# Reading a minibinder interface on a bacterial glycosyltransferase

An arginine stands out at this site, carrying a positive charge beside a phenylalanine and a leucine on the same helix. It belongs to the target, a glycosyltransferase from Pseudomonadota, and faces an 89-residue minibinder. All structures and binding outcomes here come from computation, and none from experiment.

Target sequence: MIFVTVGTTLPFDDLIRLVDEAVGCGAIQDKVICQIGHGAYQPRHCEFFHYSQSLSDYLDQADRVICHGGTGSTLDVVARGKKFVAVANPKGADDHQTQFLARLAKVVPILWTRELSEVLPLLARAENYRYQTAEVPSLADDLNGYIAQLGSEAV

Starting binder: MTKLDILMEIAAEFFKIMKEKGLGSPELIDEAEKKLEEVFKKLKEDGDPEPLKEFLEEFAIKMLDEQASENALPVLQRVYDIFKEMGIF

Backbone model:
């Protein structure tokens, strides 16, 4: 199964249409599920939804992911070690998605693009592409301890 | 104690720990802390989460740009996990 997510804030109909047409013509043979968020284009060949309370089940079941260049979505996919392609949505303010993905790629060699024509070739490449996920430093341990202390004090 | 009050306490501790461990320049951390206080005030006033989302995007870009280091990624991942647990994303 391939999971496609464009988040919940910005529509990305051009990406959803690209993937939908690829399924329809047989270029993608996998089952595809799309989160289209605020998008108006409704896929003809893919399952889709606008919003979910959690994406964890979709991400866990996915063999490959196509995600927009939203910071939260991309960081979640990387943290899970998923095979994926990140696609910068040009509708974002000040091209923030391109800026973020370009900088992230210097730290973690992710497959990403701002060109829709590159999405399907990169998706194919993602099948056999591995990137290293960084180990969580002591900051995360310190914060988890603090959060647990807050929960204990609330009880 | 509201979710926002809890987030504000977590944010204060987060920036304190960043300073203690040298994760990010003092200028970046102080600017981010000041900006986040403004964002929290606005969120309290009108309940709109979009300024917070924009802040987090800009903070991520600055962290990765200034640090260009392995430490920036786990910090950003933890920040986003906290906001997701609190229902912001």
């Amino acid at each position: 199964m391939i999971f496609v997510t464009v988040g919940t804030t910005l529509p990305f109909d051009d990406l959803i249409r690209l993937v939908d047409e690829a399924v329809g013509c047989g270029a993608i043979q996998d089952k595809v599920i799309c989160q289209i968020g605020h998008g108006a284009y409704q896929p003809r060949h893919c399952e889709f939804f606008h919003y979910s309370q959690s994406l964890s089940d979709y991400l866990d079941q996915a063999d490959r992911v196509i995600c927009h260049g939203g910071t939260g979505s991309t960081l979640d996919v990387v943290a899970r070690g998923k095979k994926f392609v990140a696609v910068a949505n040009p509708k974002g303010a000040d091209d923030h998605q391109t800026q973020f993905l370009a900088r992230l790629a210097k730290v973690v060699p992710i497959l990403w693009t701002r060109e829709l024509s590159e999405v399907l070739p990169l998706l194919a490449r993602a099948e056999n592409y591995r990137y290293q996920t960084a180990e969580v430093p002591s900051l995360a341990d310190d914060l988890n301890g603090y959060i647990a202390q807050l929960g204990s004090e609330a009880v | 104690m509201t979710k926002l009050d809890i987030l504000m306490e977590i944010a204060a501790e987060f920036f304190k720990i960043m300073k203690e461990k040298g994760l990010g320049s003092p200028e970046l951390i102080d600017e981010a802390e000041k900006k986040l206080e403004e964002v929290f005030k606005k969120l309290k006033e009108d309940g709109d989460p979009e300024p917070l989302k924009e802040f987090l995007e800009e903070f991520a870009i600055k962290m990765l740009d200034e640090q260009a280091s392995e430490n920036a990624l786990p910090v950003l991942q933890r920040v986003y996990d906290i906001f997701k647990e609190m229902g912001i994303f």

Each design alters the parent sequence, the best binder up to that point. Changes are always in the binder, and target residues are marked as such.

## L23I and Q77L

Loop residue L23 rests on target L139, while Q77 in helix 4 lies against target L75 and A79 and hydrogen-bonds to the former's backbone. What do isoleucine and leucine do here?

The predicted effect is neutral, and the parent sequence stays. Both keep the packing, so the lost hydrogen bond seems dispensable or offset by new bonds elsewhere.

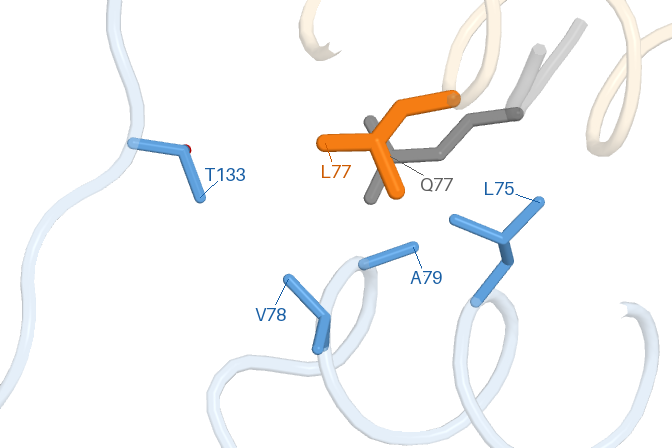
Q77L near target L75, V78 and A79, with the old side chain gray, the new one orange and target residues blue. Each close-up shows one of several predicted models, with close polar atoms joined by dashes; the text counts only contacts that most of the models share.

## E9L, E13D and E70G

In helix 1, E9 grazes target Y146 and L150, and E13 leans on that tyrosine. E70 in helix 4 brushes target V107 and A134. What follows from replacing all three glutamates?

The modelled interface deteriorates, and no reliable pose emerges. Aspartate and glycine may weaken their helices, but the cause cannot be isolated.

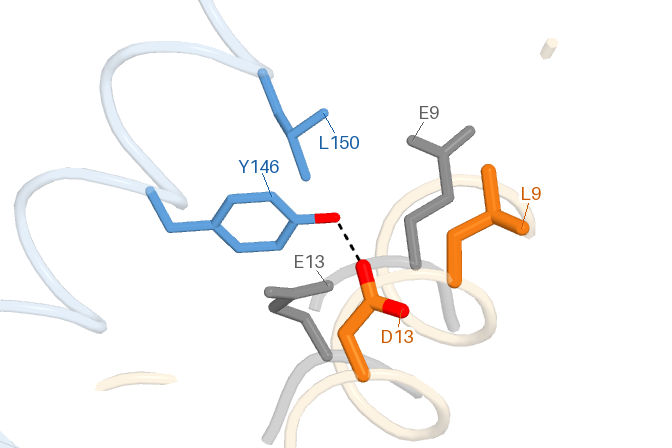
E13D and E9L beside target Y146 and L150.

## K53R, L64E and P74M

In helix 3, K53 skims target T9, and L64 nestles against target F100, R103 and L104. P74 meets target A134, V136 and P137. How does this combination fare?

Its predicted effect is negative, with the binder's placement left uncertain. A charge in the largely greasy site of L64 is a plausible cause, though untested alone.

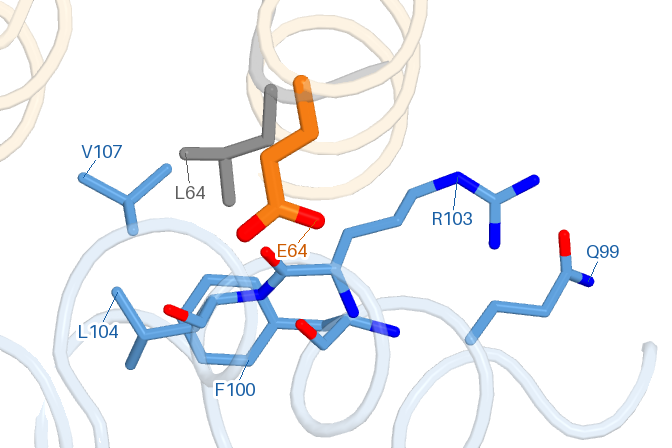
L64E laid onto the earlier design's pose, near target F100, R103 and L104.

## E57K and I82H

E57 in helix 3 makes slight contact with target T71 and H96, and I82 in helix 4 sits on target L143 and I147. Do lysine and histidine suit these places?

The modelled interface deteriorates and has no dependable pose. Polar histidine may fit poorly against aliphatic partners, or the charge reversal may be responsible.

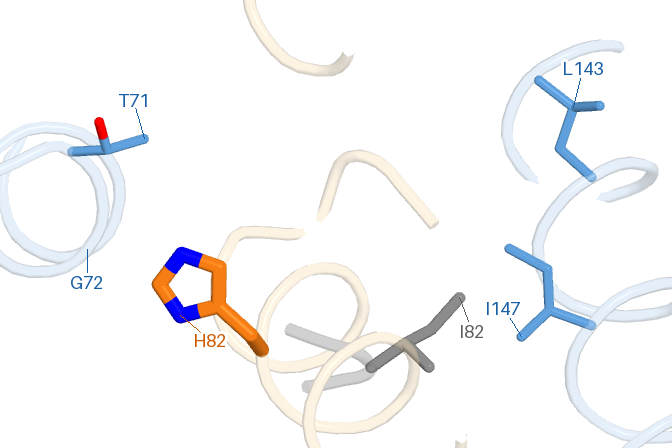
I82H with target L143 and I147.

## E50L and Y80F

E50 in helix 3 only grazes target T9, while Y80 in helix 4 covers target T71, G72 and L75. What happens when both lose their polar groups?

The modelled interface holds steady, and neither change is kept. Both retain their contacts, suggesting that the tyrosine hydroxyl adds little.

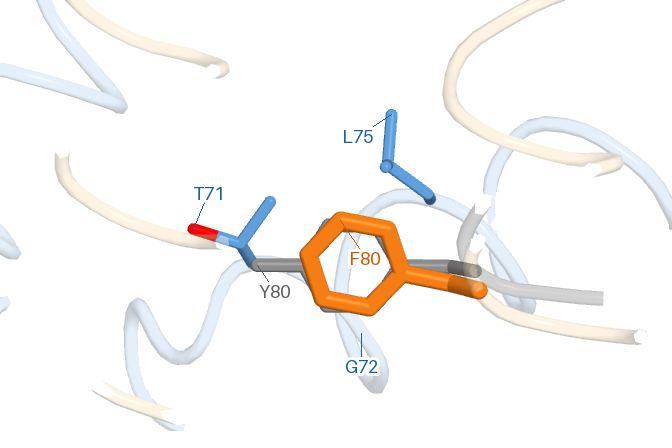
Y80F against target T71, G72 and L75.

## E13K and E57T

E13 lies against target Y146, and E57 sits at the fringe of target T71 and H96. What comes of a charge reversal and a shorter side chain?

The predicted effect is positive, and this becomes the parent sequence. K13 keeps the tyrosine contact, while T57 hydrogen-bonds to target T71 and meets H96. Binder L56 and E50 also engage target T71 and T9, respectively. The small hydroxyl side chain may let helix 3 settle closer, although K13 could contribute.

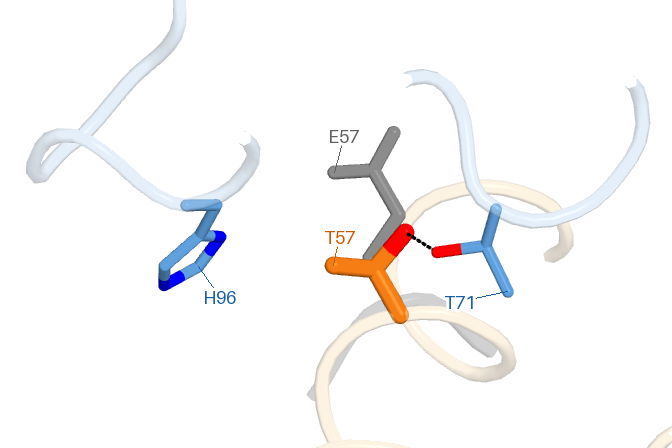
E57T beside target T71 and H96.

## F14W and Q67K

F14 in helix 1 touches target L139 and L143, whereas loop residue Q67 has no lasting partner. How do tryptophan and lysine compare?

The modelled interface deteriorates. Neither holds a target contact, and binder I10 loses target I147. The larger ring probably fits poorly here.

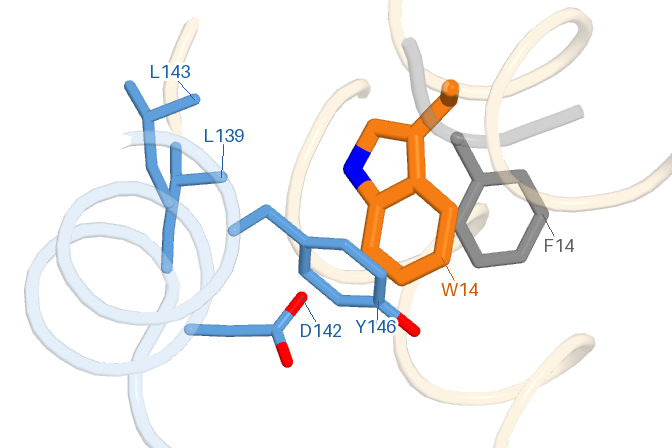
F14W near target L139 and L143.

## P74K and Y80N

In this parent sequence, P74 contacts target E135 and V136, and Y80 lies over target G72 and D76. What results from replacing both rings?

The modelled interface improves greatly, and both changes carry forward. K74 stays on target V136. N80 touches target L75 and hydrogen-bonds to both D76 and the G72 backbone. A compact amide seems well matched to this polar spot, though removing proline may also help helix 4.

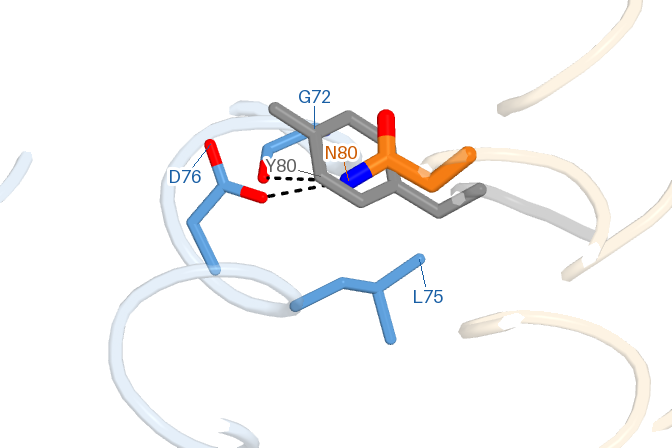
Y80N among target G72, L75 and D76.

## I10Q, E70M and D81Q

I10 in helix 1 touches target L150. E70 meets target T133 and A134, bonding to the latter's backbone, and D81 in helix 4 lies near the similarly charged target D76. What is the combined result?

The predicted effect is positive, giving a new parent sequence with a shifted pose. Q10 touches target L143 and hydrogen-bonds to N144, M70 rests on target Q132, and Q81 reaches target L139 and the P137 backbone. Binder I17 gains target N144, I147 and A148. Relief of charge repulsion may help, but the changes share the credit.

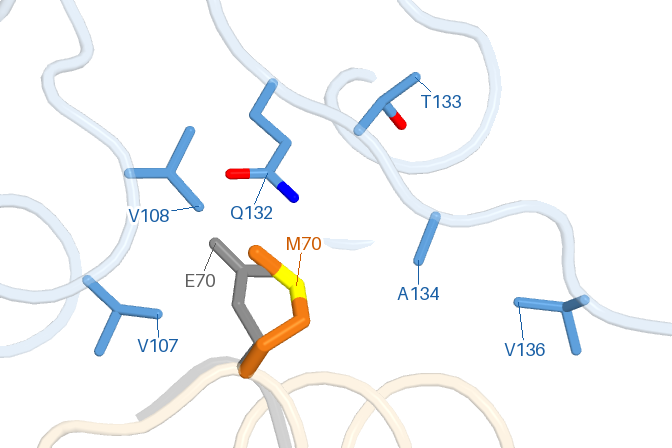
E70M near target Q132, T133 and A134.

## F14L, E20K and Q77I

F14 now rests on target I147, E20 has no stable partner, and Q77 meets target A79 and V136. Does changing all three matter?

The predicted effect is roughly nil, so the parent sequence remains. As the pose moves, L14 loses contact, K20 brushes target E153 and I77 keeps target A79. Position 77 again appears tolerant of aliphatic residues.

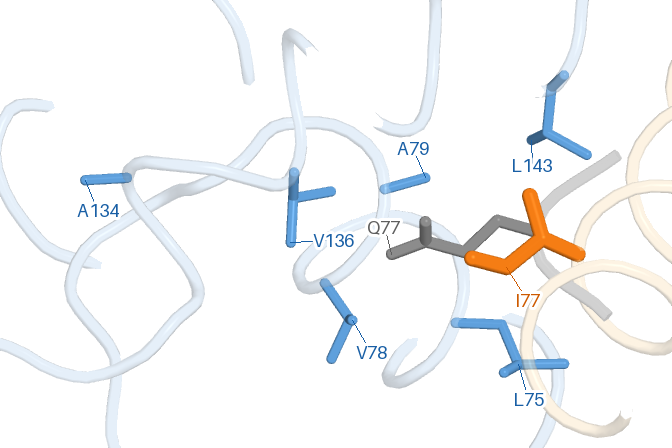
Q77I near target L75, A79 and V136.

## L56M and N80V

L56 in helix 3 sits on target T71, and N80 bonds to target G72 and D76. How do methionine and valine perform?

The modelled interface deteriorates sharply. M56 scarcely reaches its partner, while V80 lies against target G72 and L75 without hydrogen bonds. This supports a role for the amide, although the loosened contact at 56 may count too.

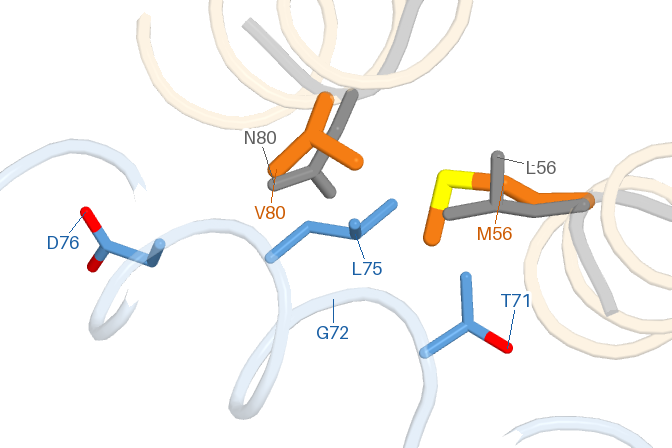
N80V and L56M with target T71, G72, L75 and D76.

## A68G and M70I

Loop residue A68 skims target K106 and V107, and M70 contacts target Q132. What do glycine and a branched side chain bring?

Their predicted effect is negative. G68 only brushes target V107, I70 moves to target T133, and the pose shifts, costing binder Q10 its contacts. A looser loop or shorter reach could be responsible.

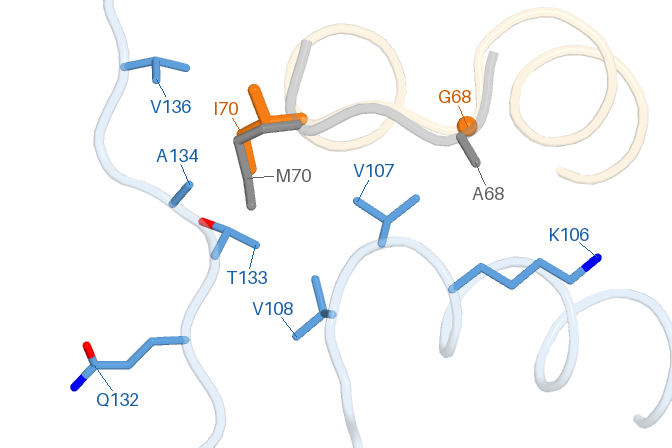
M70I and A68G near target K106, V107, Q132 and T133.

## A68P and F89H

A68 lies at the edge of target K106 and V107, while terminal F89 has no regular partner. Do proline and histidine make a difference?

The modelled interface comes out about level, and the parent sequence stands. P68 keeps the same light contacts. H89 bonds to the backbone of target Q53, but a bond from a mobile chain end may be worth little.

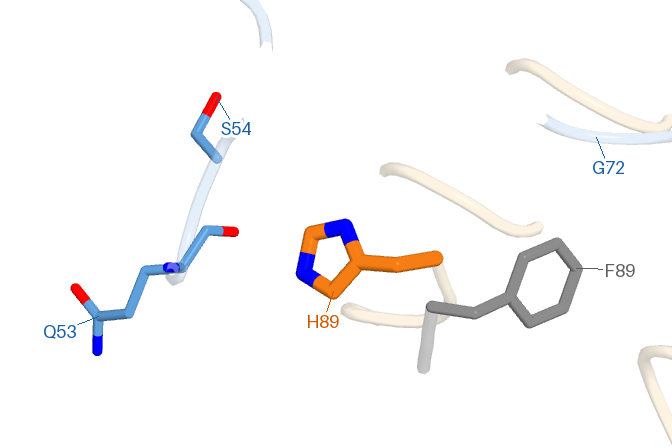
F89H near target Q53 and S54.

## F14L, K16R and Q67N

F14 touches target I147, while K16 and Q67 lack persistent contacts. What do these modest substitutions do?

The predicted effect is neutral, and none is retained. L14 keeps target I147, R16 stays unengaged and N67 finds target V155, while binder R78 loses some contacts. Position 14 apparently does not need an aromatic ring.

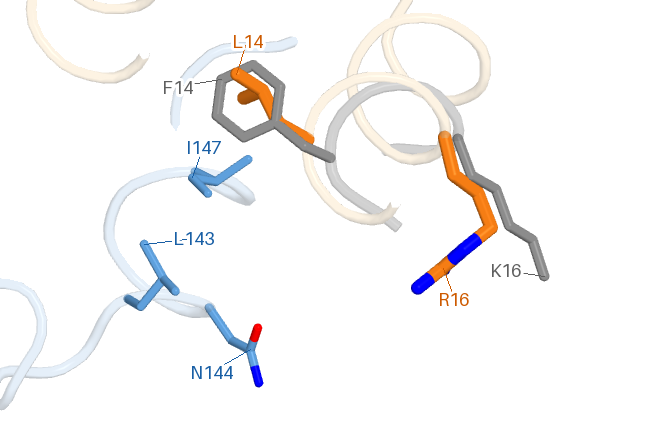
F14L and K16R near target L143, N144 and I147.

## L23E and Q81M

L23 now lies on target I147 and L150, and Q81 touches target L139 and bonds to the P137 backbone. How does swapping their polar and nonpolar characters turn out?

The modelled interface neither improves nor deteriorates appreciably, so the parent sequence stays. The pose shifts, E23 disengages and M81 settles on target V136. The contacts do not explain why these losses cost so little.

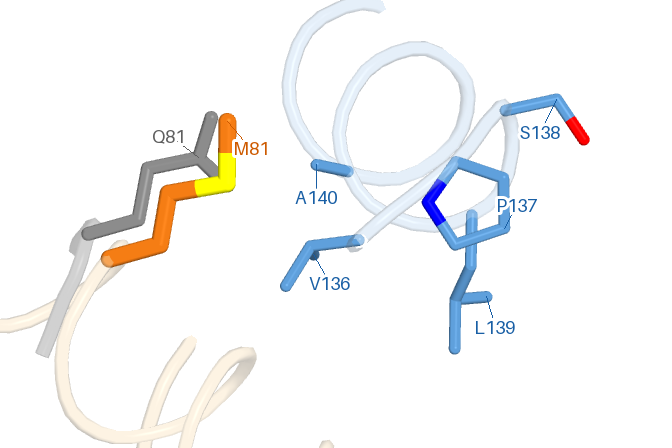
Q81M near target V136, P137 and L139.

## T57N, I61W and E85F

T57 bonds to target T71 and touches H96, I61 fits among target H96, Q99, F100 and R103, and E85 in helix 4 meets target L139. What do larger side chains do?

The predicted effect is strongly negative. N57 and F85 keep their partners, but W61 loses target H96 and F100, and helix 1 sheds contacts. Excess bulk at 61 is a likely, though unisolated, cause.

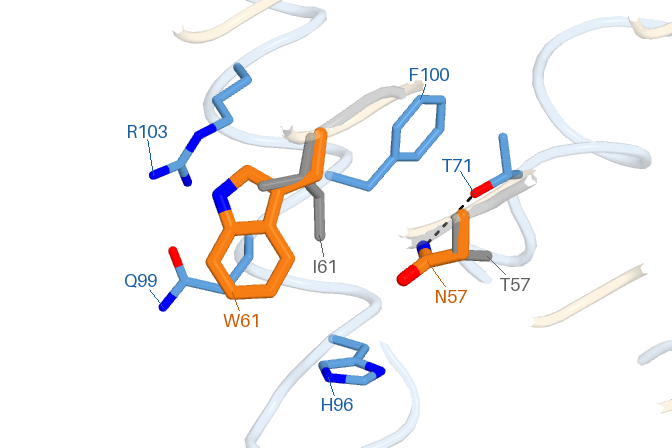
I61W and T57N with target T71, H96, Q99, F100 and R103.

## What this target wants

The best design, predicted to be far better than the start and with a confidently modelled interface, carries I10Q, E13K, E57T, E70M, P74K, Y80N and D81Q.

Final binder: MTKLDILMEQAAKFFKIMKEKGLGSPELIDEAEKKLEEVFKKLKEDGDPEPLKEFLTEFAIKMLDEQASMNALKVLQRVNQIFKEMGIF

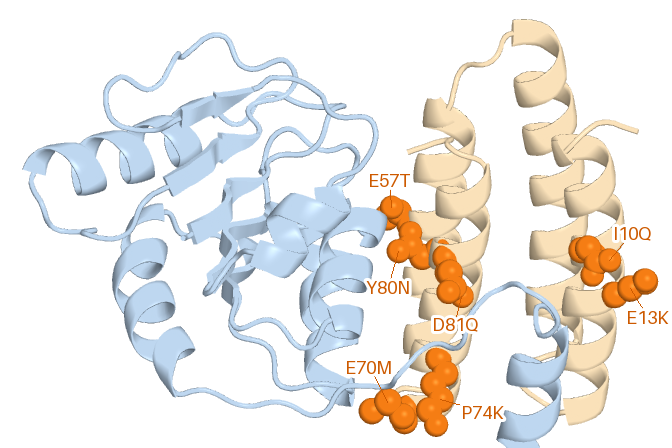
The final complex, with the target pale blue, the binder pale orange and side chains that differ from the start as orange spheres.

On helix 3, the predictions favor aliphatic residues at 56, 61 and 64 against target T71, F100 and L104, and a small hydrogen-bonding residue at 57. Binder D65, never varied, forms a salt bridge with target R103.

On helix 4, they favor asparagine at 80 facing target G72 and D76, lysine at 74, methionine at 70, an uncharged residue at 81 and isoleucine at 82 against target L139 and L143. Also unvaried, binder R78 bonds to the target backbone around P137 to L143, and K84 pairs with target D76. On helix 1, Q10 bonds to target N144, while F14 and I17 cover target I147.

Positions 23 and 77 appear tolerant. The predictions argue against tryptophan at 14 or 61, charge at 64, histidine at 82, valine at 80 and glycine at 68 or 70, though each was tried only alongside other changes.